# Side-chain substitutions at a nanobody interface with TrbK

The target is the entry exclusion lipoprotein TrbK from Streptomyces: MKRLHLPAVVAVALATTFLTGCSAPSPAEAGEEYGSTIKHGDAQVKCIVQSLKEYEDERDTDAFVEACKERAER

The starting binder is a 122-residue nanobody (VHH): QWQLVESGGGLVQAGGSLRLSCTASGFPVSLHIMGWYRQTAGNEREWVAFIDPSGVLEYADSVKGRFTISRDNAKNTVYLQMNSLKPEDTAVYYCAAVEITYGPIIKLKLYWGQGTPVTVSS

Folding the sequences together gives this model.
């Protein structure tokens, strides 16, 4: 079974969805989605680590972490 | 001032091993998320591994079982042991440190070394 790297999948989706009129999720949208999968107890660390796996731009990581933490704590 | 200096890169045959080092100054590596990224020409940097202050380790799927991140707090140094190297591992490897500012909004800043090139020949 072949695993796709998340950054490569996101990059491909971004390019493809622009052509189709659909867009890949923003960092905040991606963060909210990841946050919905987190169990109690360590959401902050998990959100931070996941953002760093996906983005190298601090604006993007900040937006991801904020949305991820907020969603996980709901 | 936070600084990171990588070393240990070079040319190695497929199946071989290398150990990369990242020595930090200006902060203790034990108190921050430290990691390794790699970059090939024309591509974005790809995450490889993290070690957090509590010693939790995480790896990209492409390197699990082959690469090991570790930390020596006395030397303020983080290592990446790379075994069973493949031509696909050819890249410039960057050490990263994460500074987290806690407040109403959490802010992240990444500090990078200059990179150490690794070439894996078939």
């Amino acid at each position: 079974m072949k695993r796709l790297h998340l950054p490569a999948v996101v990059a491909v989706a971004l390019a493809t969805t622009f052509l189709t009129g659909c867009s890949a999720p923003s960092p905040a949208e991606a963060g909210e989605e990841y946050g919905s999968t987190i169990k109690h107890g360590d959401a902050q660390v998990k959100c931070i680590v996941q953002s760093l796996k996906e983005y190298e731009d601090e604006r993007d990581t900040d937006a991801f972490v904020e949305a991820c933490k907020e969603r996980a704590e709901r | 001032q936070w600084q990171l200096v990588e070393s240990g890169g070079g040319l190695v045959q497929a199946g071989g091993s290398l150990r990369l080092s990242c020595t930090a100054s200006g902060f203790p590596v034990s108190l921050h998320i430290m990691g390794w990224y790699r970059q090939t020409a024309g591509n974005e940097r790809e995450w490889v591994a993290f070690i957090d202050p509590s010693g939790v380790l995480e790896y990209a799927d492409s390197v699990k079982g082959r690469f090991t991140i570790s930390r020596d707090n006395a030397k303020n140094t983080v290592y990446l042991q790379m075994n069973s190297l493949k031509p696909e591992d050819t890249a410039v490897y960057y050490c990263a440190a994460v500074e987290i500012t806690y407040g109403p909004i959490i802010k992240l800043k990444l500090y990078w070394g200059q990179g150490t090139p690794v070439t894996v020949s078939s």

Every structure and outcome described here is computed, and none rests on a binding measurement. Residues are numbered sequentially along each chain, not by an antibody numbering scheme.

The site is largely helical. Target residues Q44, I48, V49, L52 and K53 lie along one helix, a loop carries Y55 and E56, and the helical stretch that follows presents E58, D62, V65 and K69.

In the starting model, the binder's third complementarity-determining region (CDR3) spans both helical stretches. Its V98 and L110 rest against target L52, I100 against target I48, and Y102 against target Q44, while I106 meets target Q44, V65 and K69. Binder L108 covers target I48 and L52 and forms a backbone hydrogen bond with target D62. In CDR2, F50 lies over target V49 and L52, and E58 forms a salt bridge with target K53. From the framework, W47 leans on target K53, Y37 hydrogen-bonds to the backbone of target L52, and E44 sits near the like charge of target E56.

Each variant is made from the parent sequence, meaning the best design so far, and is compared with it. Substitutions always refer to the binder.

## The CDRs along the target helices

Variant 1 combines F50→W in CDR2 with I106→F in CDR3, and it underperforms in silico. In the parent sequence, F50 fits against target V49 and L52, and I106 against target Q44, V65 and K69. The variant cannot be placed on the target with confidence, so its contacts are unknown. Both substitutions add bulk where a side chain already meets the target, which suggests crowding, but the loss cannot be assigned to either one.

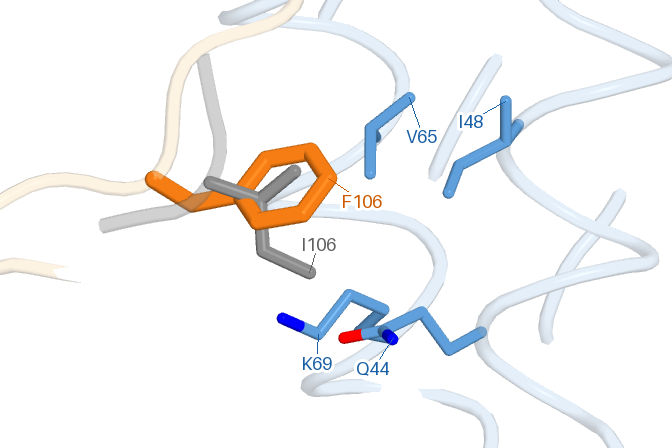
Close-up of I106→F with target Q44, I48, V65 and K69, showing the old side chain in gray, the new one in orange and target residues in blue. The close-ups each come from a single predicted structure, whose polar contacts are dashed; some don't hold up in repeat predictions, and the text doesn't count them.

Variant 2 carries P28→I in CDR1, and predicted affinity is essentially unchanged. Neither proline nor isoleucine keeps a lasting contact with the target here. The extra hydrophobic surface apparently has no partner, and the substitution is not carried forward.

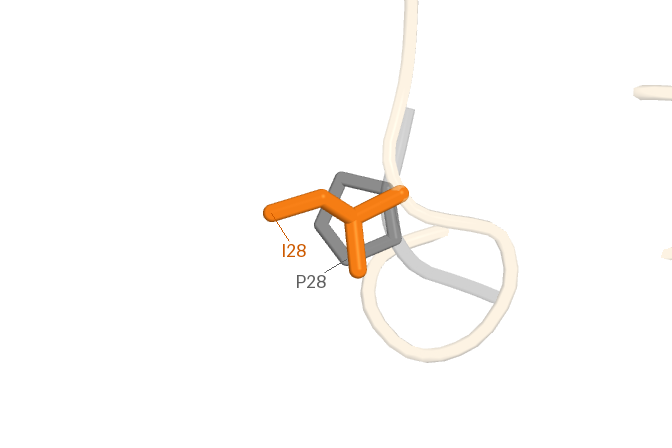
Close-up of P28→I, with no target residue near enough to be drawn.

Variant 3, I105→P in CDR3, is about level with the parent sequence by the score. The isoleucine only grazes target E66, and the proline has no persistent contact. Proline restricts the backbone and removes an amide hydrogen, so the loop seems to tolerate both changes at this peripheral position. The parent sequence keeps I105.

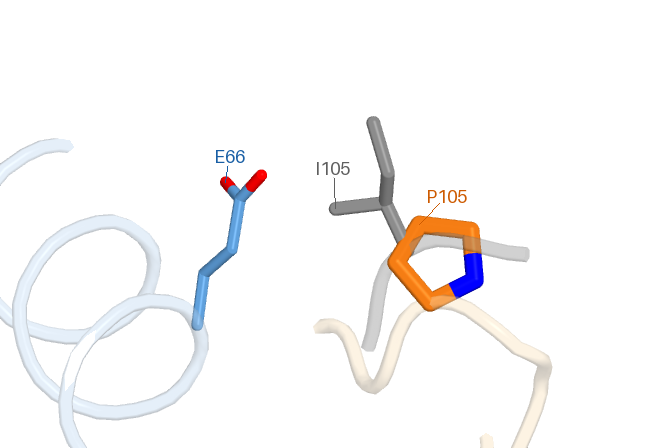
Close-up of I105→P beside target E66.

Variant 4 introduces K109→H in CDR3 and is predicted neither to strengthen nor to weaken binding appreciably. The lysine makes only marginal contact with target E58, whereas the histidine lies against that glutamate and hydrogen-bonds to it. The added contacts do not explain the flat result, although an exposed hydrogen bond often gains little over the bonds to water that it replaces. K109 is retained.

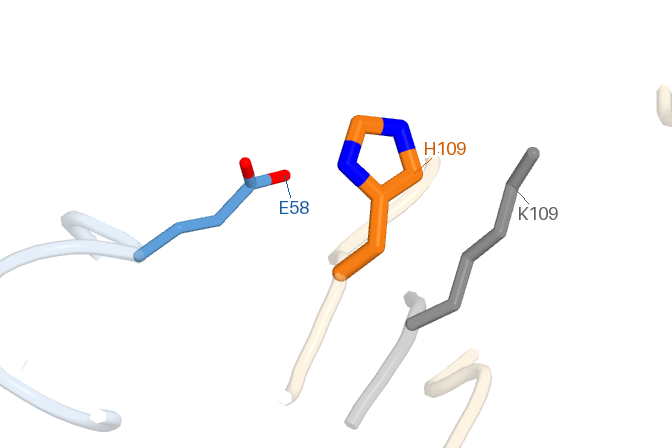
Close-up of K109→H beside target E58.

With V98→Y in CDR3, variant 5 is predicted to bind worse. The compact valine sits directly against target L52, and with tyrosine in its place no reliable binding arrangement emerges. A plausible reading is that the space beside this target leucine accommodates a small branched side chain but not a phenol ring. Valine stays.

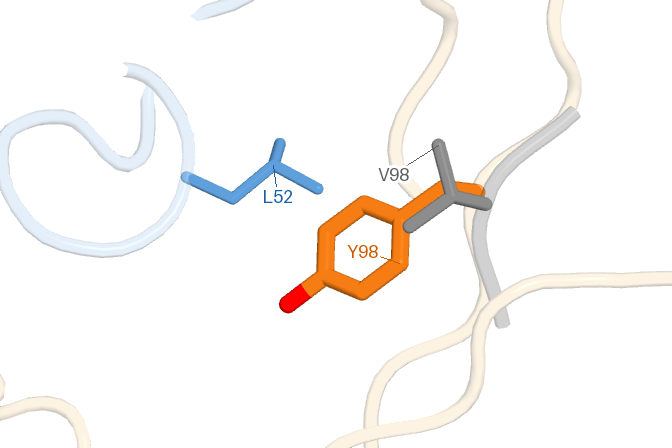
Close-up of V98→Y beside target L52.

Variant 6 pairs I33→N in CDR1 with L110→P in CDR3, and predicted affinity falls sharply. In the parent sequence, I33 brushes target I48 and V49, and L110 rests on target L52. The modelled complex of the variant is too uncertain to assign contacts. Asparagine brings a polar group to the edge of a hydrophobic patch, and proline may distort the CDR3 backbone. Either or both could be responsible, and neither is kept.

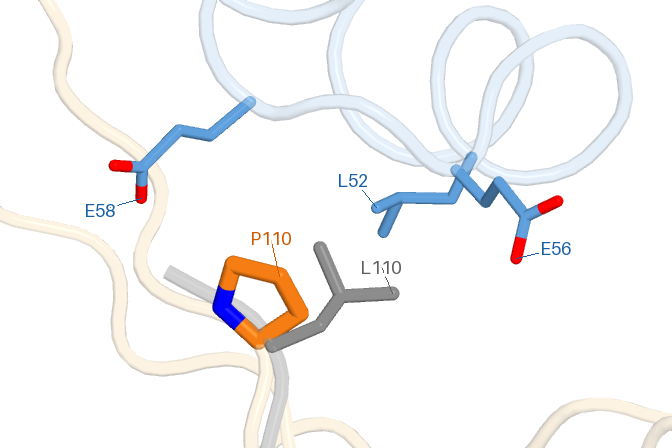
Close-up of L110→P with target L52, E56 and E58, with the variant laid onto the pose of the parent sequence.

## Contacts with target K53 and Q44

Variant 7 combines E58→D in CDR2 with Y102→D in CDR3 and performs much like the parent sequence in silico. The shorter acid at binder position 58 still forms the salt bridge with target K53. Aspartate at 102 gives up the tyrosine's contact with target Q44, while elsewhere binder I33 settles against target I48 and binder D52 against target V45. The tyrosine contact may be worth little, or these gains may offset its loss.

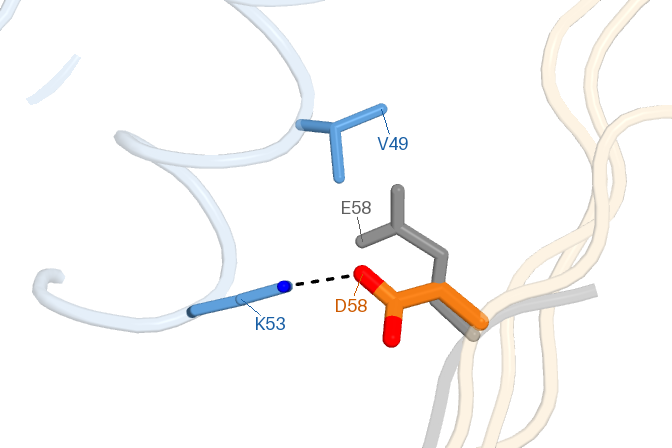
Close-up of E58→D in variant 7, with target V49 and K53.

Variant 8 pairs E58→D with Y102→T, and predicted affinity again holds steady. The salt bridge to target K53 persists, and threonine, like aspartate, fails to keep the contact with target Q44. Binder I33 gains packing against target I48, while binder L108 loses its packing against target L52. Together, the two variants suggest that an aromatic ring at 102 is dispensable. Neither replaces the starting design as the parent sequence.

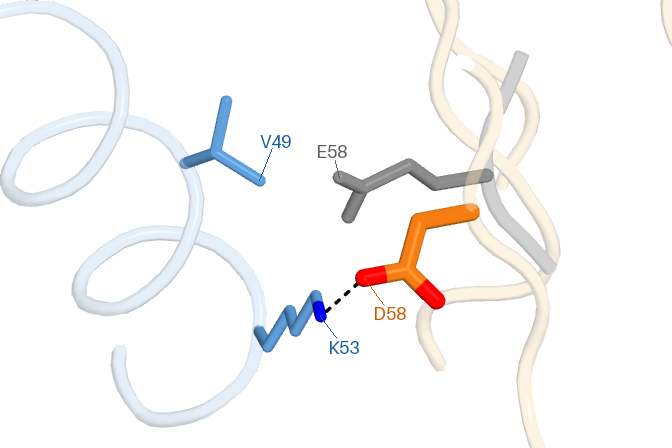
Close-up of E58→D in variant 8, with target V49 and K53.

## CDR3 near target L52 and the adjoining loop

Variant 9 carries L110→R in CDR3 and outperforms the parent sequence in silico by a wide margin. Leucine offers only nonpolar contact with target L52. Arginine preserves that contact, also lies against target E56, and hydrogen-bonds to the backbone of target L52, Y55 and E56.

The likely explanation lies in the two parts of the side chain. Its aliphatic stem can stand in for leucine, while its guanidinium group can donate hydrogen bonds to carbonyls exposed where the helix gives way to the loop. A positive charge should also suit this acidic part of the target. Variant 9 becomes the parent sequence.

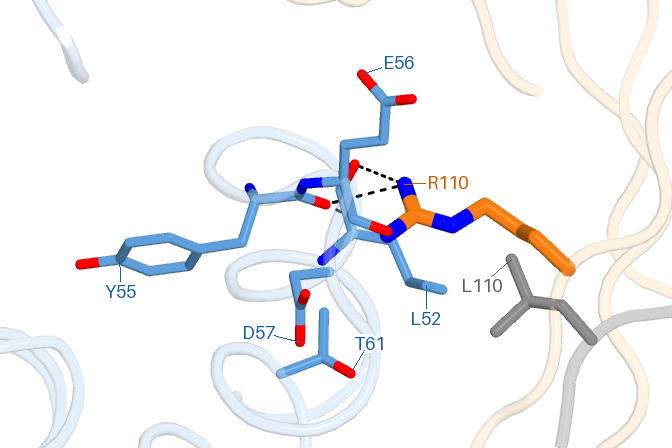
Close-up of L110→R with target L52, Y55, E56, D57 and T61.

Variant 10 makes two CDR3 substitutions, I106→T and R110→N, and is roughly equal to the new parent sequence by the score. Where I106 lies against target Q44, I48 and K69, threonine only skims target D62. Asparagine at 110 holds none of the arginine's contacts.

The binder also shifts on the target. Its I33 now meets target V45, I48 and V49, but Y37 loses its hydrogen bond to the target L52 backbone, R45 its salt bridge with target E56, and F50 its contact with target V49. The new packing may compensate in part, though the contacts do not readily account for an even result. Because the pose differs, the variant says little about either substitution in the original arrangement. I106 and R110 are retained.

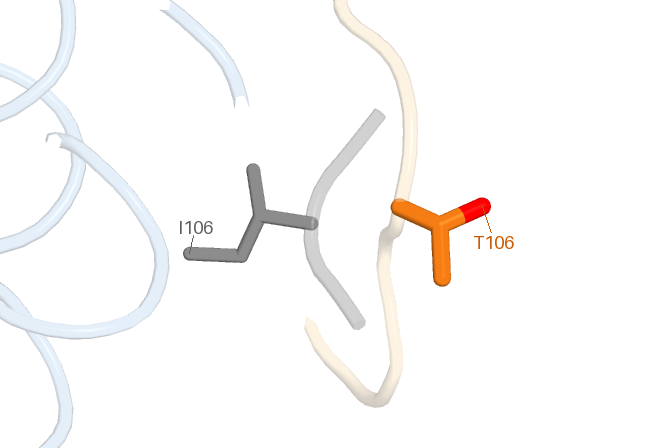
Close-up of I106→T, with the old binder laid onto the new pose and no target residue near enough to be drawn.

## The helix face from target I48 to K53

Variant 11, E58→L in CDR2, leaves predicted affinity about where it was. The salt bridge with target K53 disappears, and the leucine makes only glancing contact with target V49. Binder F50 also loses a contact with target K53. The ion pair appears to contribute little net benefit, as is common at a protein surface. The parent sequence is unchanged.

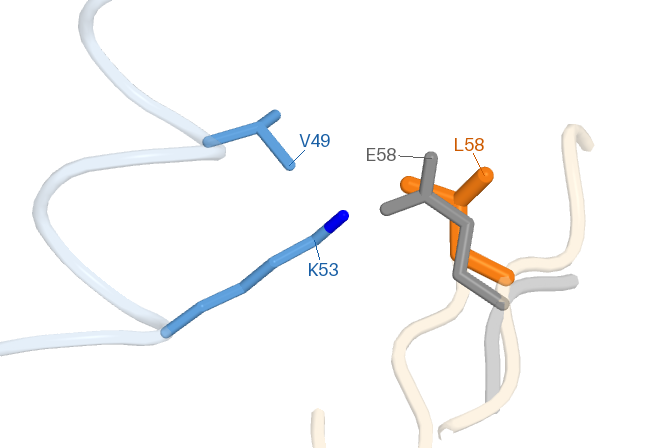
Close-up of E58→L with target V49 and K53.

Variant 12 carries E58→A and neither outperforms nor underperforms in silico. Alanine cannot form the salt bridge and scarcely reaches target K53. Since a methyl group offers little in compensation, this result supports the inference that the binder does not depend on an acid at position 58. The substitution is not adopted.

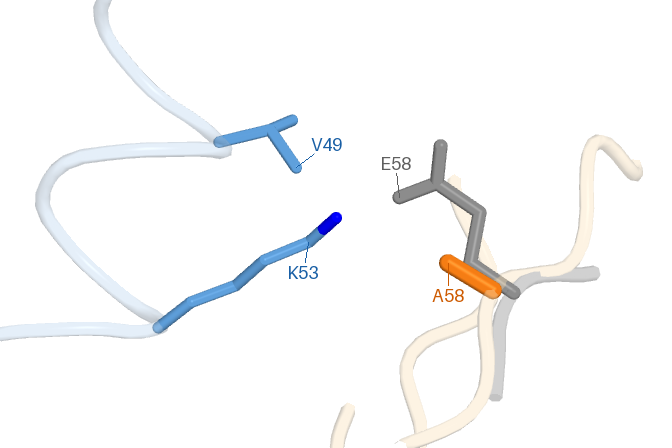
Close-up of E58→A with target V49 and K53.

Variant 13 combines I100→S and L108→N in CDR3 and is predicted to weaken binding greatly. I100 lies against target I48, whereas serine only brushes target Q44 and I48. L108 covers target I48 and L52, whereas asparagine keeps the I48 contact and has a backbone hydrogen bond to target D62 but no longer packs against target L52.

Elsewhere, binder I106 loses target Q44 and R110 loses its hydrogen bond to the target L52 backbone, although binder I33 gains contact with target V45. Replacing two aliphatic side chains with polar ones probably leaves the hydrophobic face of the helix poorly covered. Their separate shares of the loss are unresolved, and both substitutions are dropped.

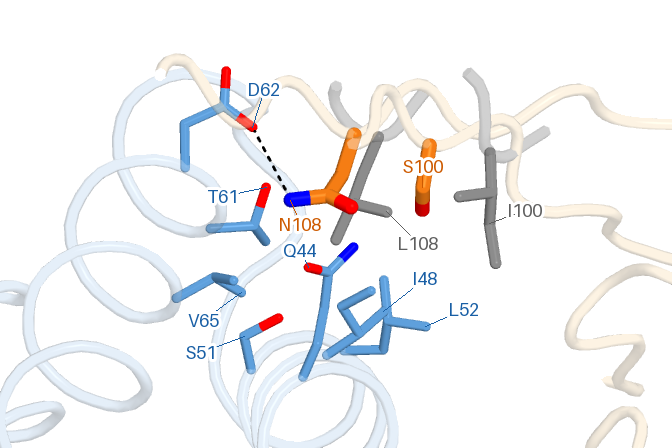
Close-up of L108→N and I100→S with target Q44, I48, S51, L52, T61, D62 and V65.

Variant 14 brings together D52→L and E58→R in CDR2, and predicted affinity rises. Binder D52 has no stable contact with the target, but a leucine there reaches target V49. Arginine at binder position 58 gives up the salt bridge with target K53 and finds no lasting partner.

Added hydrophobic contact at target V49 is a plausible cause, particularly as other changes at position 58 are neutral. However, the pair also makes the binder more positive, and neither substitution is tested alone, so the gain belongs to the two together. Both are carried forward, and variant 14 becomes the parent sequence.

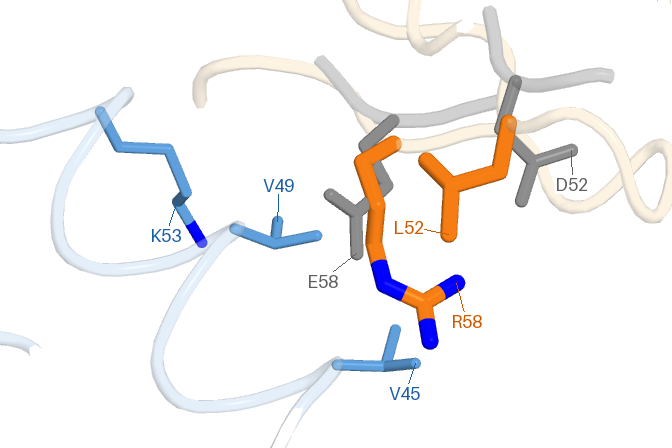
Close-up of D52→L and E58→R with target V45, V49 and K53.

## CDR3 positions 105 and 110

Variant 15, I105→V, is predicted to bind about as well as the parent sequence. The shorter valine loses the isoleucine's faint contact with target E66. As with proline at this position, the result suggests that the side chain adds little to the interface. I105 remains.

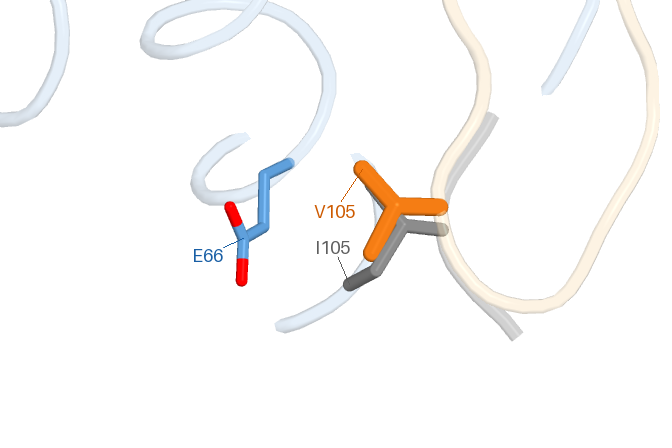
Close-up of I105→V beside target E66.

Variant 16, R110→Q, is far inferior by the score. Glutamine still rests against target L52 but loses the hydrogen bonds to the backbone of target L52, Y55 and E56. It thus resembles the original leucine, which suggests that in this pose the reach, charge and hydrogen bonding of arginine matter beyond simple packing. Asparagine is tolerated in variant 10, but there it comes with a second substitution and a shifted pose. R110 is kept.

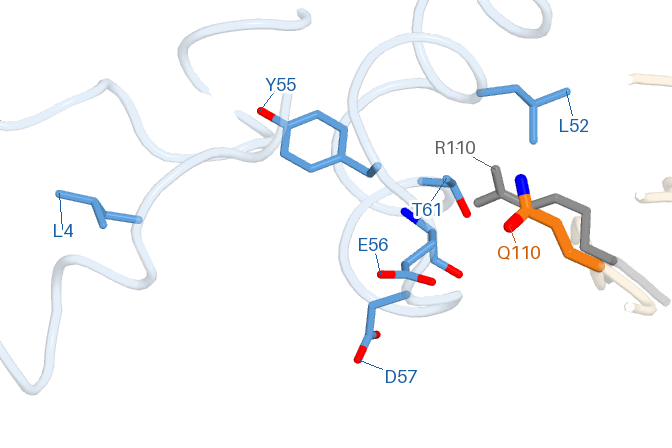
Close-up of R110→Q with target L4, L52, Y55, E56, D57 and T61.

## The interface as a whole

The best design overall is variant 14, which differs from the start by D52→L, E58→R and L110→R: QWQLVESGGGLVQAGGSLRLSCTASGFPVSLHIMGWYRQTAGNEREWVAFILPSGVLRYADSVKGRFTISRDNAKNTVYLQMNSLKPEDTAVYYCAAVEITYGPIIKLKRYWGQGTPVTVSS

It is predicted to bind far better than the starting design, although confidence in its modelled interface is only moderate. Around the hydrophobic center, binder R45 and K107 form salt bridges with target E56 and D62, respectively, and binder W112 lies against target E56. Framework residues Y37 and E44 also reach the target's N-terminal segment, from K2 to L4.

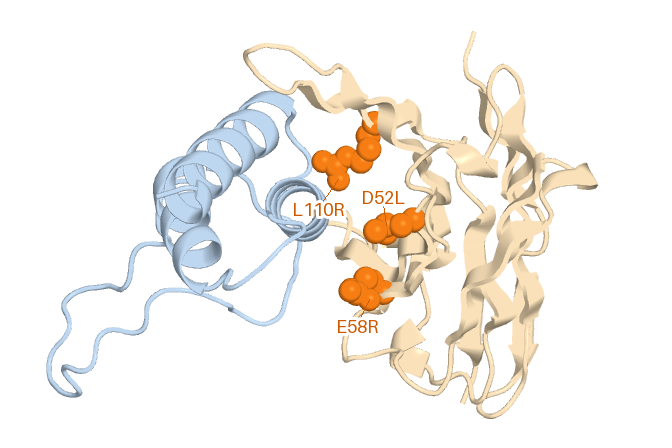
The whole final complex, with the target in pale blue, the binder in pale orange and the side chains that differ from the start as orange spheres.

The predictions favor a binder that covers target I48, V49 and L52 with closely fitting hydrophobic side chains, supplied here by binder F50, V98, I100 and L108. Leucine at binder position 52 extends that cover and is favored together with arginine at 58. The clearest single preference is for arginine at binder position 110, which both packs against the helix and hydrogen-bonds to the backbone leading into the acidic loop. Binder positions 28, 58, 102, 105 and 109 tolerate the replacements examined, and the salt bridge to target K53 appears optional.

The predictions disfavor a large aromatic side chain such as tyrosine at binder position 98, and leucine or glutamine in place of arginine at 110. On the evidence of paired substitutions only, they also disfavor larger aromatics at 50 and 106, asparagine at 33 with proline at 110, and small polar side chains at 100 and 108.